# Side-chain requirements of a minibinder against human neurofascin

The target is an Ig-like C2-type domain of human neurofascin.

Target sequence: PTITKQSAKDHIVDPRDNILIECEAKGNPAPSFHWTRNSRFFNIAKDPRVSMRRRSGTLVIDFRSGGRPEEYEGEYQCFARNKFGTALSNRIRLQVS

Starting sequence of the 68-residue minibinder: MLTEEEIEEMVDFLFWIFGDIPIRTREEAREKFRELLRDFSPEEIERIVENYASSERFERNRERAESQ

Folding the sequences together gives this model.
């Protein structure tokens, strides 16, 4: 697959907003997506604030039910995979302004 | 310092990455993981390699590759 959209390498976010970390890819078959944070597998299923958009790698981190955006600072990398291979995003450093 | 849960998650992730072109030997795993996991210590990489290459999934992948 090919990465077609991704957040900037220095991704600075407003602490008043939900966090959006972009990763879009295209391929045939359509790719599936996983992420690392600080080089470790980022298990989004264990974190109710984090979701991934349908048919996309884009993460949304929602603070409406609490939490602080600073706890999500770190270095993220998106992996988009289908049976023909795996595409990697740049390493995206997330910082809260 | 990786916990056992973190190692298990990393191993599952690596099987996802290499699911269709499976790694067939411990040495191959070590070589491919060295670059992908370059931010981990050599000791951490070796723990991941050992858990990956000793698993039943690794053995099944090797057997499937031999039957092709």
């Amino acid at each position: 697959p090919t990465i077609t959209k991704q957040s900037a390498k220095d991704h600075i976010v407003d602490p008043r907003d939900n966090i959006l970390i972009e990763c879009e890819a295209k391929g045939n078959p359509a790719p599936s997506f996983h992420w690392t944070r600080n080089s470790r597998f980022f298990n989004i299923a264990k974190d109710p604030r984090v979701s991934m958009r349908r048919r996309s790698g884009t993460l949304v981190i929602d603070f409406r039910s609490g939490g602080r955006p600073e706890e999500y600072e770190g270095e993220y990398q998106c992996f988009a995979r289908n049976k023909f291979g795996t595409a990697l995003s740049n390493r995206i450093r997330l910082q809260v302004s | 310092m990786l916990t056992e849960e973190e190692i298990e998650e990393m191993v599952d992730f690596l099987f996802w990455i290499f699911g269709d072109i499976p790694i067939r030997t411990r040495e191959e795993a070590r070589e491919k993981f060295r670059e992908l996991l370059r931010d981990f210590s050599p000791e951490e990489i070796e723990r991941i390699v050992e858990n990956y290459a000793s698993s039943e999934r690794f053995e099944r992948n090797r057997e499937r590759a031999e039957s092709q």

All structures and effects described here come from comparing computed models, and none is measured.

## The first helix and the loop at position 39

The first design changes W to Q at position 16 of the binder and ranks far worse than the starting sequence, which serves as the reference until a design surpasses it. W16, in the first helix, lies against target S32, F33, H34, F79 and R81 and forms a backbone hydrogen bond with R81. With glutamine, the binder cannot be placed reliably. A smaller, polar side chain probably cannot cover the surface that the indole ring occupies.

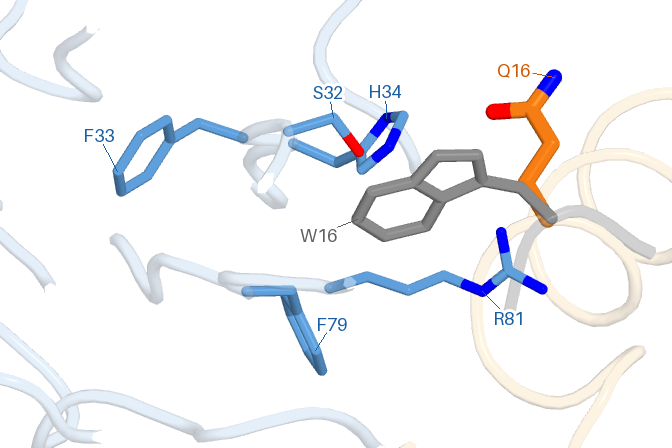
W to Q at position 16, with the old side chain in gray, the new one in orange and target S32, F33, H34, F79 and R81 in blue. Throughout, dashed lines are the polar contacts of just the one model drawn; the discussion ignores those that don't recur across predictions.

Changing D to K at position 39, in a binder loop, is predicted to weaken binding greatly. The aspartate sits near the like charge of target E75, but it hydrogen bonds to target S39 and forms a salt bridge with target R91. Lysine may turn that attraction into repulsion, although the design yields no dependable structure in which to check this.

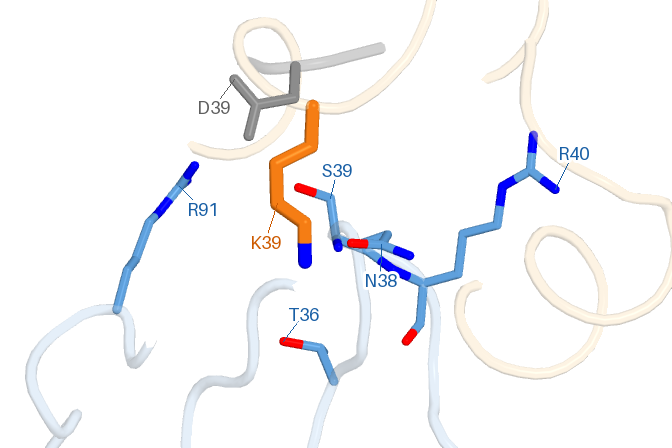
D to K at position 39, overlaid on the reference pose, with target T36, N38, S39, R40 and R91.

The next design combines F to W at position 13, I to V at position 17 and F to Q at position 18, and scores far below the reference. Of these first-helix residues, F13 rests on target H34, T36, F41 and F79, I17 also meets target F79, and F18 has no lasting target contact. The new arrangement is uncertain. Tryptophan may crowd its site, valine may fall short, or glutamine may disturb the binder's fold, but these effects cannot be separated.

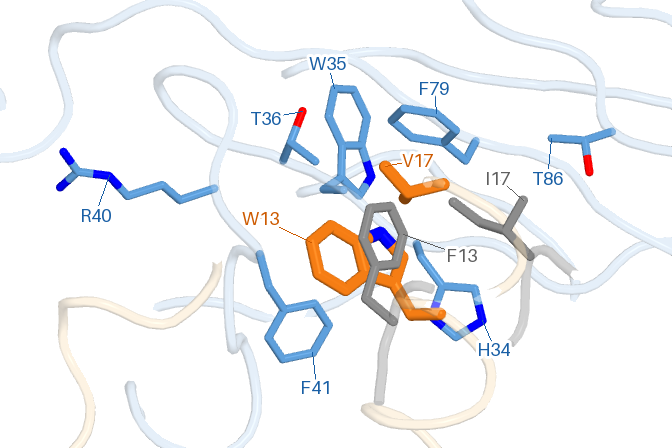
F to W at position 13 and I to V at position 17, among target residues including H34, T36, F41, F79 and T86.

For W to F at position 16, G to A at position 19 and K to L at position 32, the predicted effect is strongly negative. In the reference, binder G19 only grazes target R81, and binder K32 makes no persistent contact. No reliable complex emerges after the edits. Since W16 is the most engaged of these residues, the smaller ring is a plausible cause, though losing a flexible loop glycine could also matter.

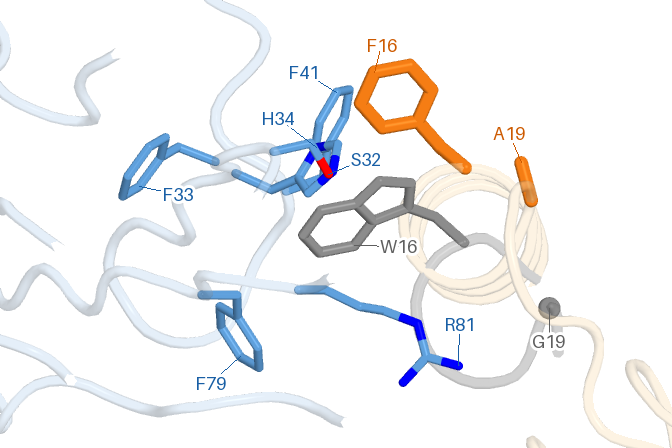
W to F at position 16 and G to A at position 19, beside target S32, F33, H34, F41, F79 and R81.

## Polar and hydrophobic contacts around the first helix

A single edit, D to A at position 20, is predicted to impair binding. In the loop after the first helix, binder D20 forms a salt bridge with target R81 and touches target K83. Alanine contacts target K83 and F84 but cannot pair with a charge. The backbone hydrogen bond of binder I17 also moves from target R81 to T86, and binder L2 leaves target R40. The added nonpolar contact apparently does not compensate for removing an acid from this basic patch.

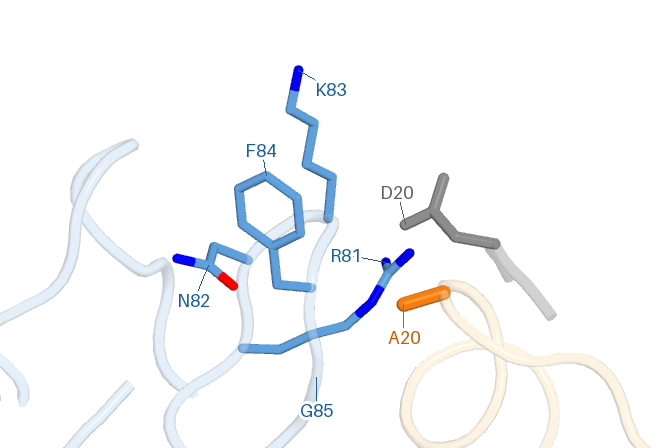
D to A at position 20, with target R81, N82, K83, F84 and G85.

Together, E to D at position 9, D to Q at position 20 and E to F at position 44 rank far worse than the reference. Binder E9 lies against target F41, hydrogen bonds to target N43 and pairs with target K46, whereas binder E44, in the third helix, only brushes target R40. The edited binder has no trustworthy placement. Aspartate may be too short to reach the partners of E9, and glutamine lacks the charge that pairs with target R81, but no edit can be singled out.

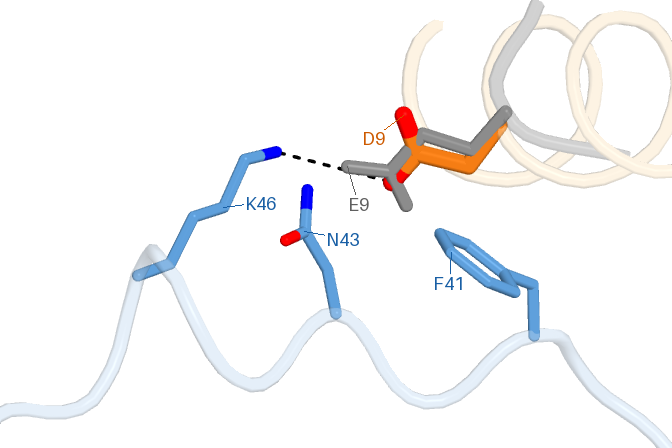
E to D at position 9, next to target F41, N43 and K46.

The edit I to L at position 17 is predicted to strengthen binding, and this design becomes the reference. Leucine keeps the contact with target F79 and the backbone hydrogen bond to target R81, and it also reaches target T86. The two side chains are isomers, so the gain probably reflects shape: leucine branches farther from the backbone and generally suits a helix better. The design ranks better even though binder D39 loses its salt bridge with target R91.

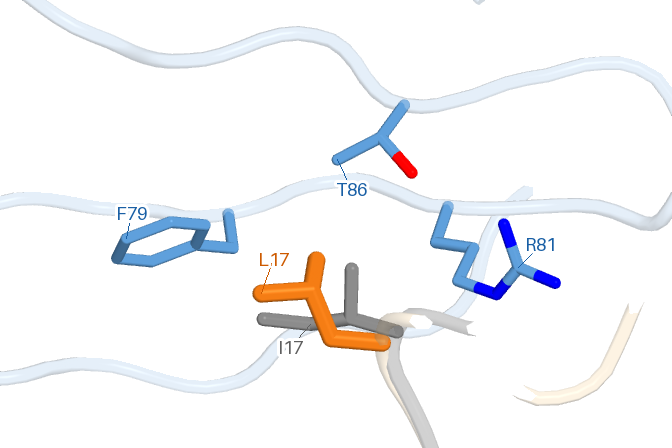
I to L at position 17, with target F79, R81 and T86.

## Around the target loop from N38 to F41

With L17 in place, a design adding D to L at position 39, F to L at position 40 and R to K at position 60 scores above the reference. All three edits are carried forward into the new reference. Binder L39 lies against target N38, S39 and E75 and makes a backbone hydrogen bond with S39. Binder L40 keeps the phenylalanine's contacts with target S39 and R40, while position 60, in the fourth helix, has no stable target contact before or after.

Nearby, binder R38 gains a salt bridge with target E75 and contact with target R91, although binder W16 loses a hydrogen bond to target S32. Replacing an acid with a neutral side chain may let the binder loop settle closer to target E75, but the gain belongs to the edits as a group.

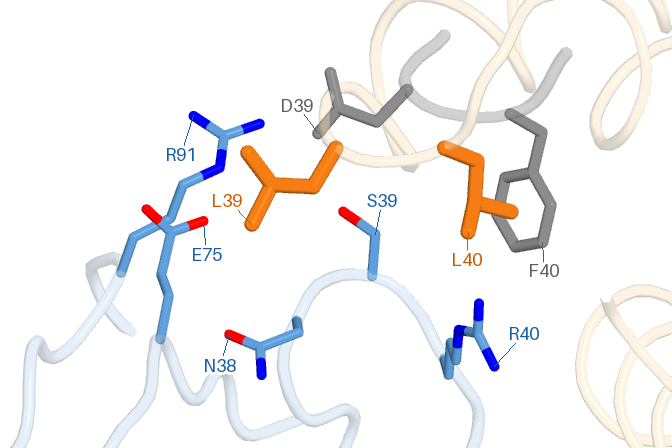
D to L at position 39 and F to L at position 40, with target N38, S39, R40, E75 and R91.

Near the binder's N terminus, L to Y at position 2 has a strongly negative predicted effect. Tyrosine touches target R40 just as leucine does, but the binder shifts on the target. The bulkier ring may be hard to accommodate in the original orientation, though the local contacts do not explain so large a loss.

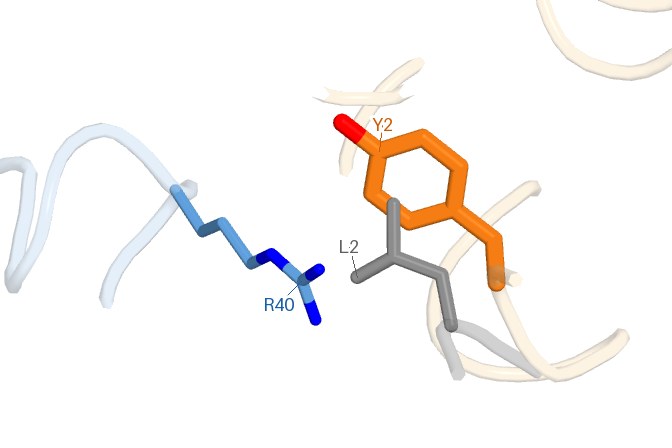
L to Y at position 2, beside target R40.

Combining L to D at position 17, L to I at position 37 and E to L at position 44 is predicted to impair binding severely. In the reference, binder L17 covers target F79 and T86, binder L37 touches target S39, and binder E44 now forms a salt bridge with target R40. The edited complex is too uncertain to inspect. Placing a carboxylate against an aromatic surface is likely to be costly, and removing the charge at position 44 may add to the loss.

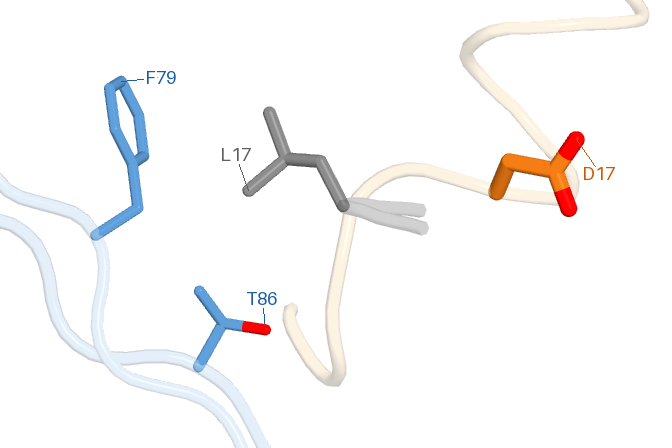
L to D at position 17, overlaid on the reference pose, with target F79 and T86.

The design with M to E at position 10 ranks worse than the reference. Methionine, in the first helix, lies across target R40 and F41. Glutamate still touches F41 and adds a hydrogen bond to its backbone and a salt bridge with R40, while binder W16 regains its hydrogen bond to target S32. However, binder L39 loses its backbone hydrogen bond to target S39 and its contact with target E75, and binder L40 parts from S39. The new polar interactions seem to come at the expense of the neighboring loop's fit.

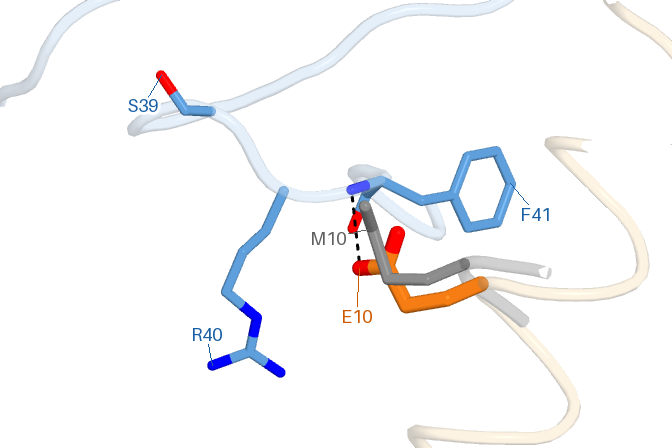
M to E at position 10, with target S39, R40 and F41.

## The periphery and the surface around target F79 and R91

With T to S at position 25, I to A at position 45 and E to D at position 46, the design scores about level with the reference, and the edits are not kept. Position 25 is in a binder loop and the others are in the third helix. None engages the target consistently with either side chain, which fits the lack of change.

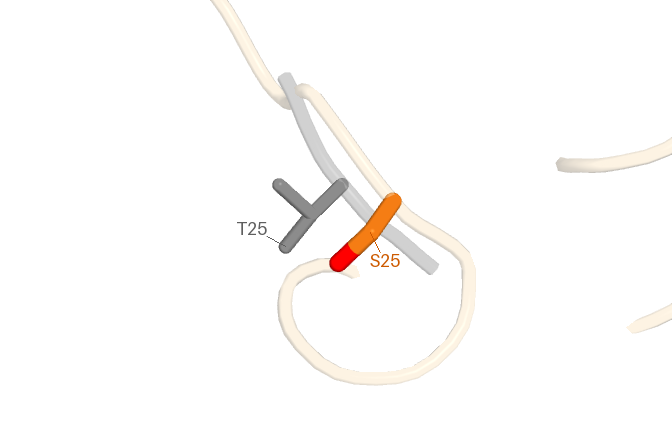
T to S at position 25, with no target residue near enough to be drawn.

A design carrying L to A at position 36, R to E at position 38 and L to R at position 39 scores far below the reference. Alanine loses the contact that binder L36, in the second helix, makes with target F79. Binder E38 pairs with target R91 in place of the arginine's bridge to target E75. Binder R39 now pairs with E75, but it gives up contact with target N38 and brings a positive charge near R91.

Lost hydrophobic packing may outweigh the new salt bridges. Repulsion from target R91 would also fit the earlier result for lysine at position 39, though neither explanation is isolated here.

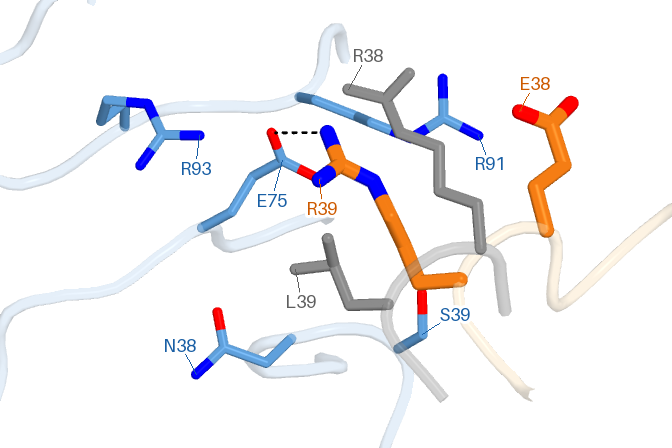
L to R at position 39 and R to E at position 38, with target N38, S39, E75, R91 and R93.

On its own, R to P at position 38 leaves predicted binding essentially unchanged, and the reference stands. Proline still touches target R91 but gives up the salt bridge with target E75 and the backbone hydrogen bond to target S39. It also removes a positive charge from beside R91, so the loss of attraction and the relief of repulsion may roughly cancel.

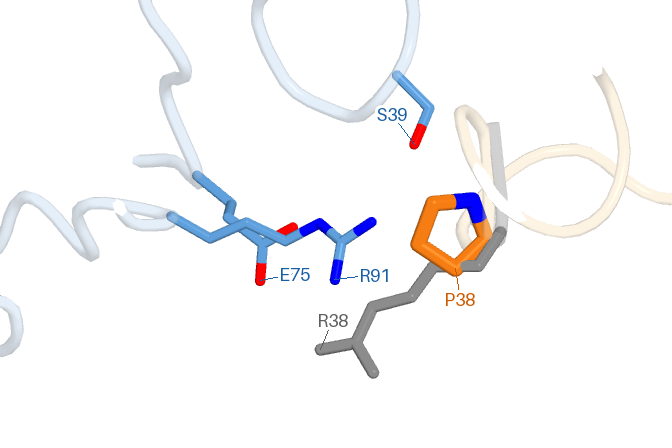
R to P at position 38, near target S39, E75 and R91.

The predicted effect of L to E at position 2 is about neutral, and the edit is not adopted. Glutamate does not maintain the leucine's contact with target R40, and binder R38 loses its salt bridge with target E75. Both interactions therefore appear dispensable. This suggests that the penalty for tyrosine at position 2 arises from displacing the binder more than from losing leucine.

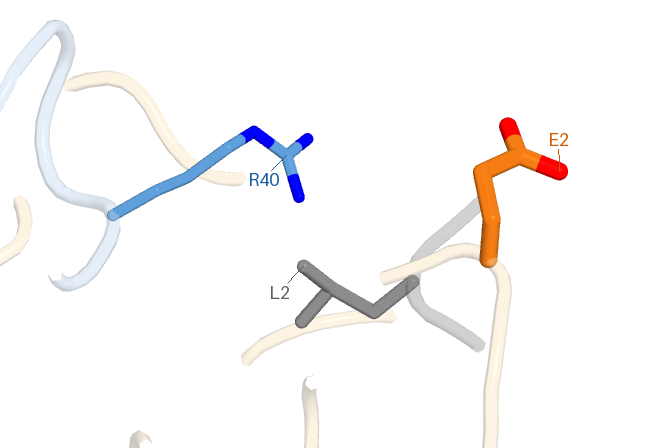
L to E at position 2, with target R40.

Changing F to T at position 13, E to D at position 35 and L to A at position 36 is predicted to weaken binding greatly. In the reference, binder F13 and L36 both meet target F79, with F13 also covering target H34, T36 and F41, while binder E35 makes a backbone hydrogen bond with target R91. The edited binder has no well-defined position on the target. Shrinking both hydrophobic side chains probably strips much of the packing around F79, although each edit's share is unknown.

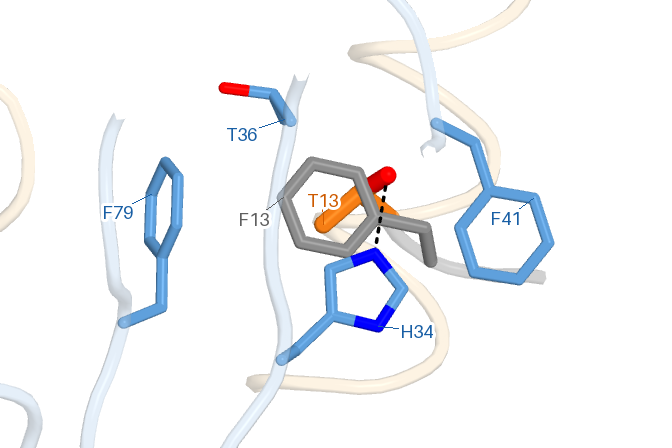
F to T at position 13, with target H34, T36, F41 and F79.

## The interface as a whole

The best design carries I to L at position 17, D to L at position 39, F to L at position 40 and R to K at position 60. It ranks far better than the starting sequence, and its interface is predicted with confidence.

Final sequence: MLTEEEIEEMVDFLFWLFGDIPIRTREEAREKFRELLRLLSPEEIERIVENYASSERFEKNRERAESQ

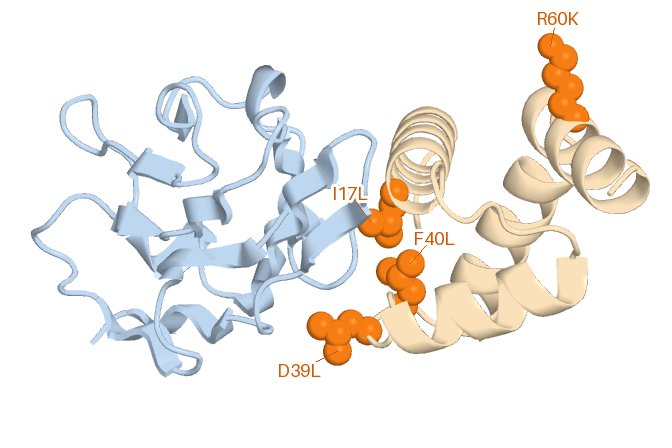
The whole final complex, with the target in pale blue, the binder in pale orange and the side chains that differ from the start as orange spheres.

The predictions favor a binder that covers the target's strand surface around H34, T36, F79 and T86 with large hydrophobic side chains: F13, W16, L17 and L36. Single edits support tryptophan over glutamine at position 16 and leucine over isoleucine at position 17, whereas the case for F13 and L36 rests on contacts and combined edits. Against the target loop from N38 to F41, the preference is for methionine at binder position 10 and, as part of a joint change, leucines at positions 39 and 40.

Around this center, the favored design places acids opposite the target's basic residues. Binder D20 pairs with target R81, binder E5 and E9 with target K46, and binder E44 with target R40, although only D20 is tested alone. Binder positions 25, 38, 45 and 46 tolerate some substitution, and position 2 accepts glutamate but not tyrosine. The predictions argue against small or polar residues in the hydrophobic center, against a positive charge at position 39, and against new salt bridges that cost existing packing.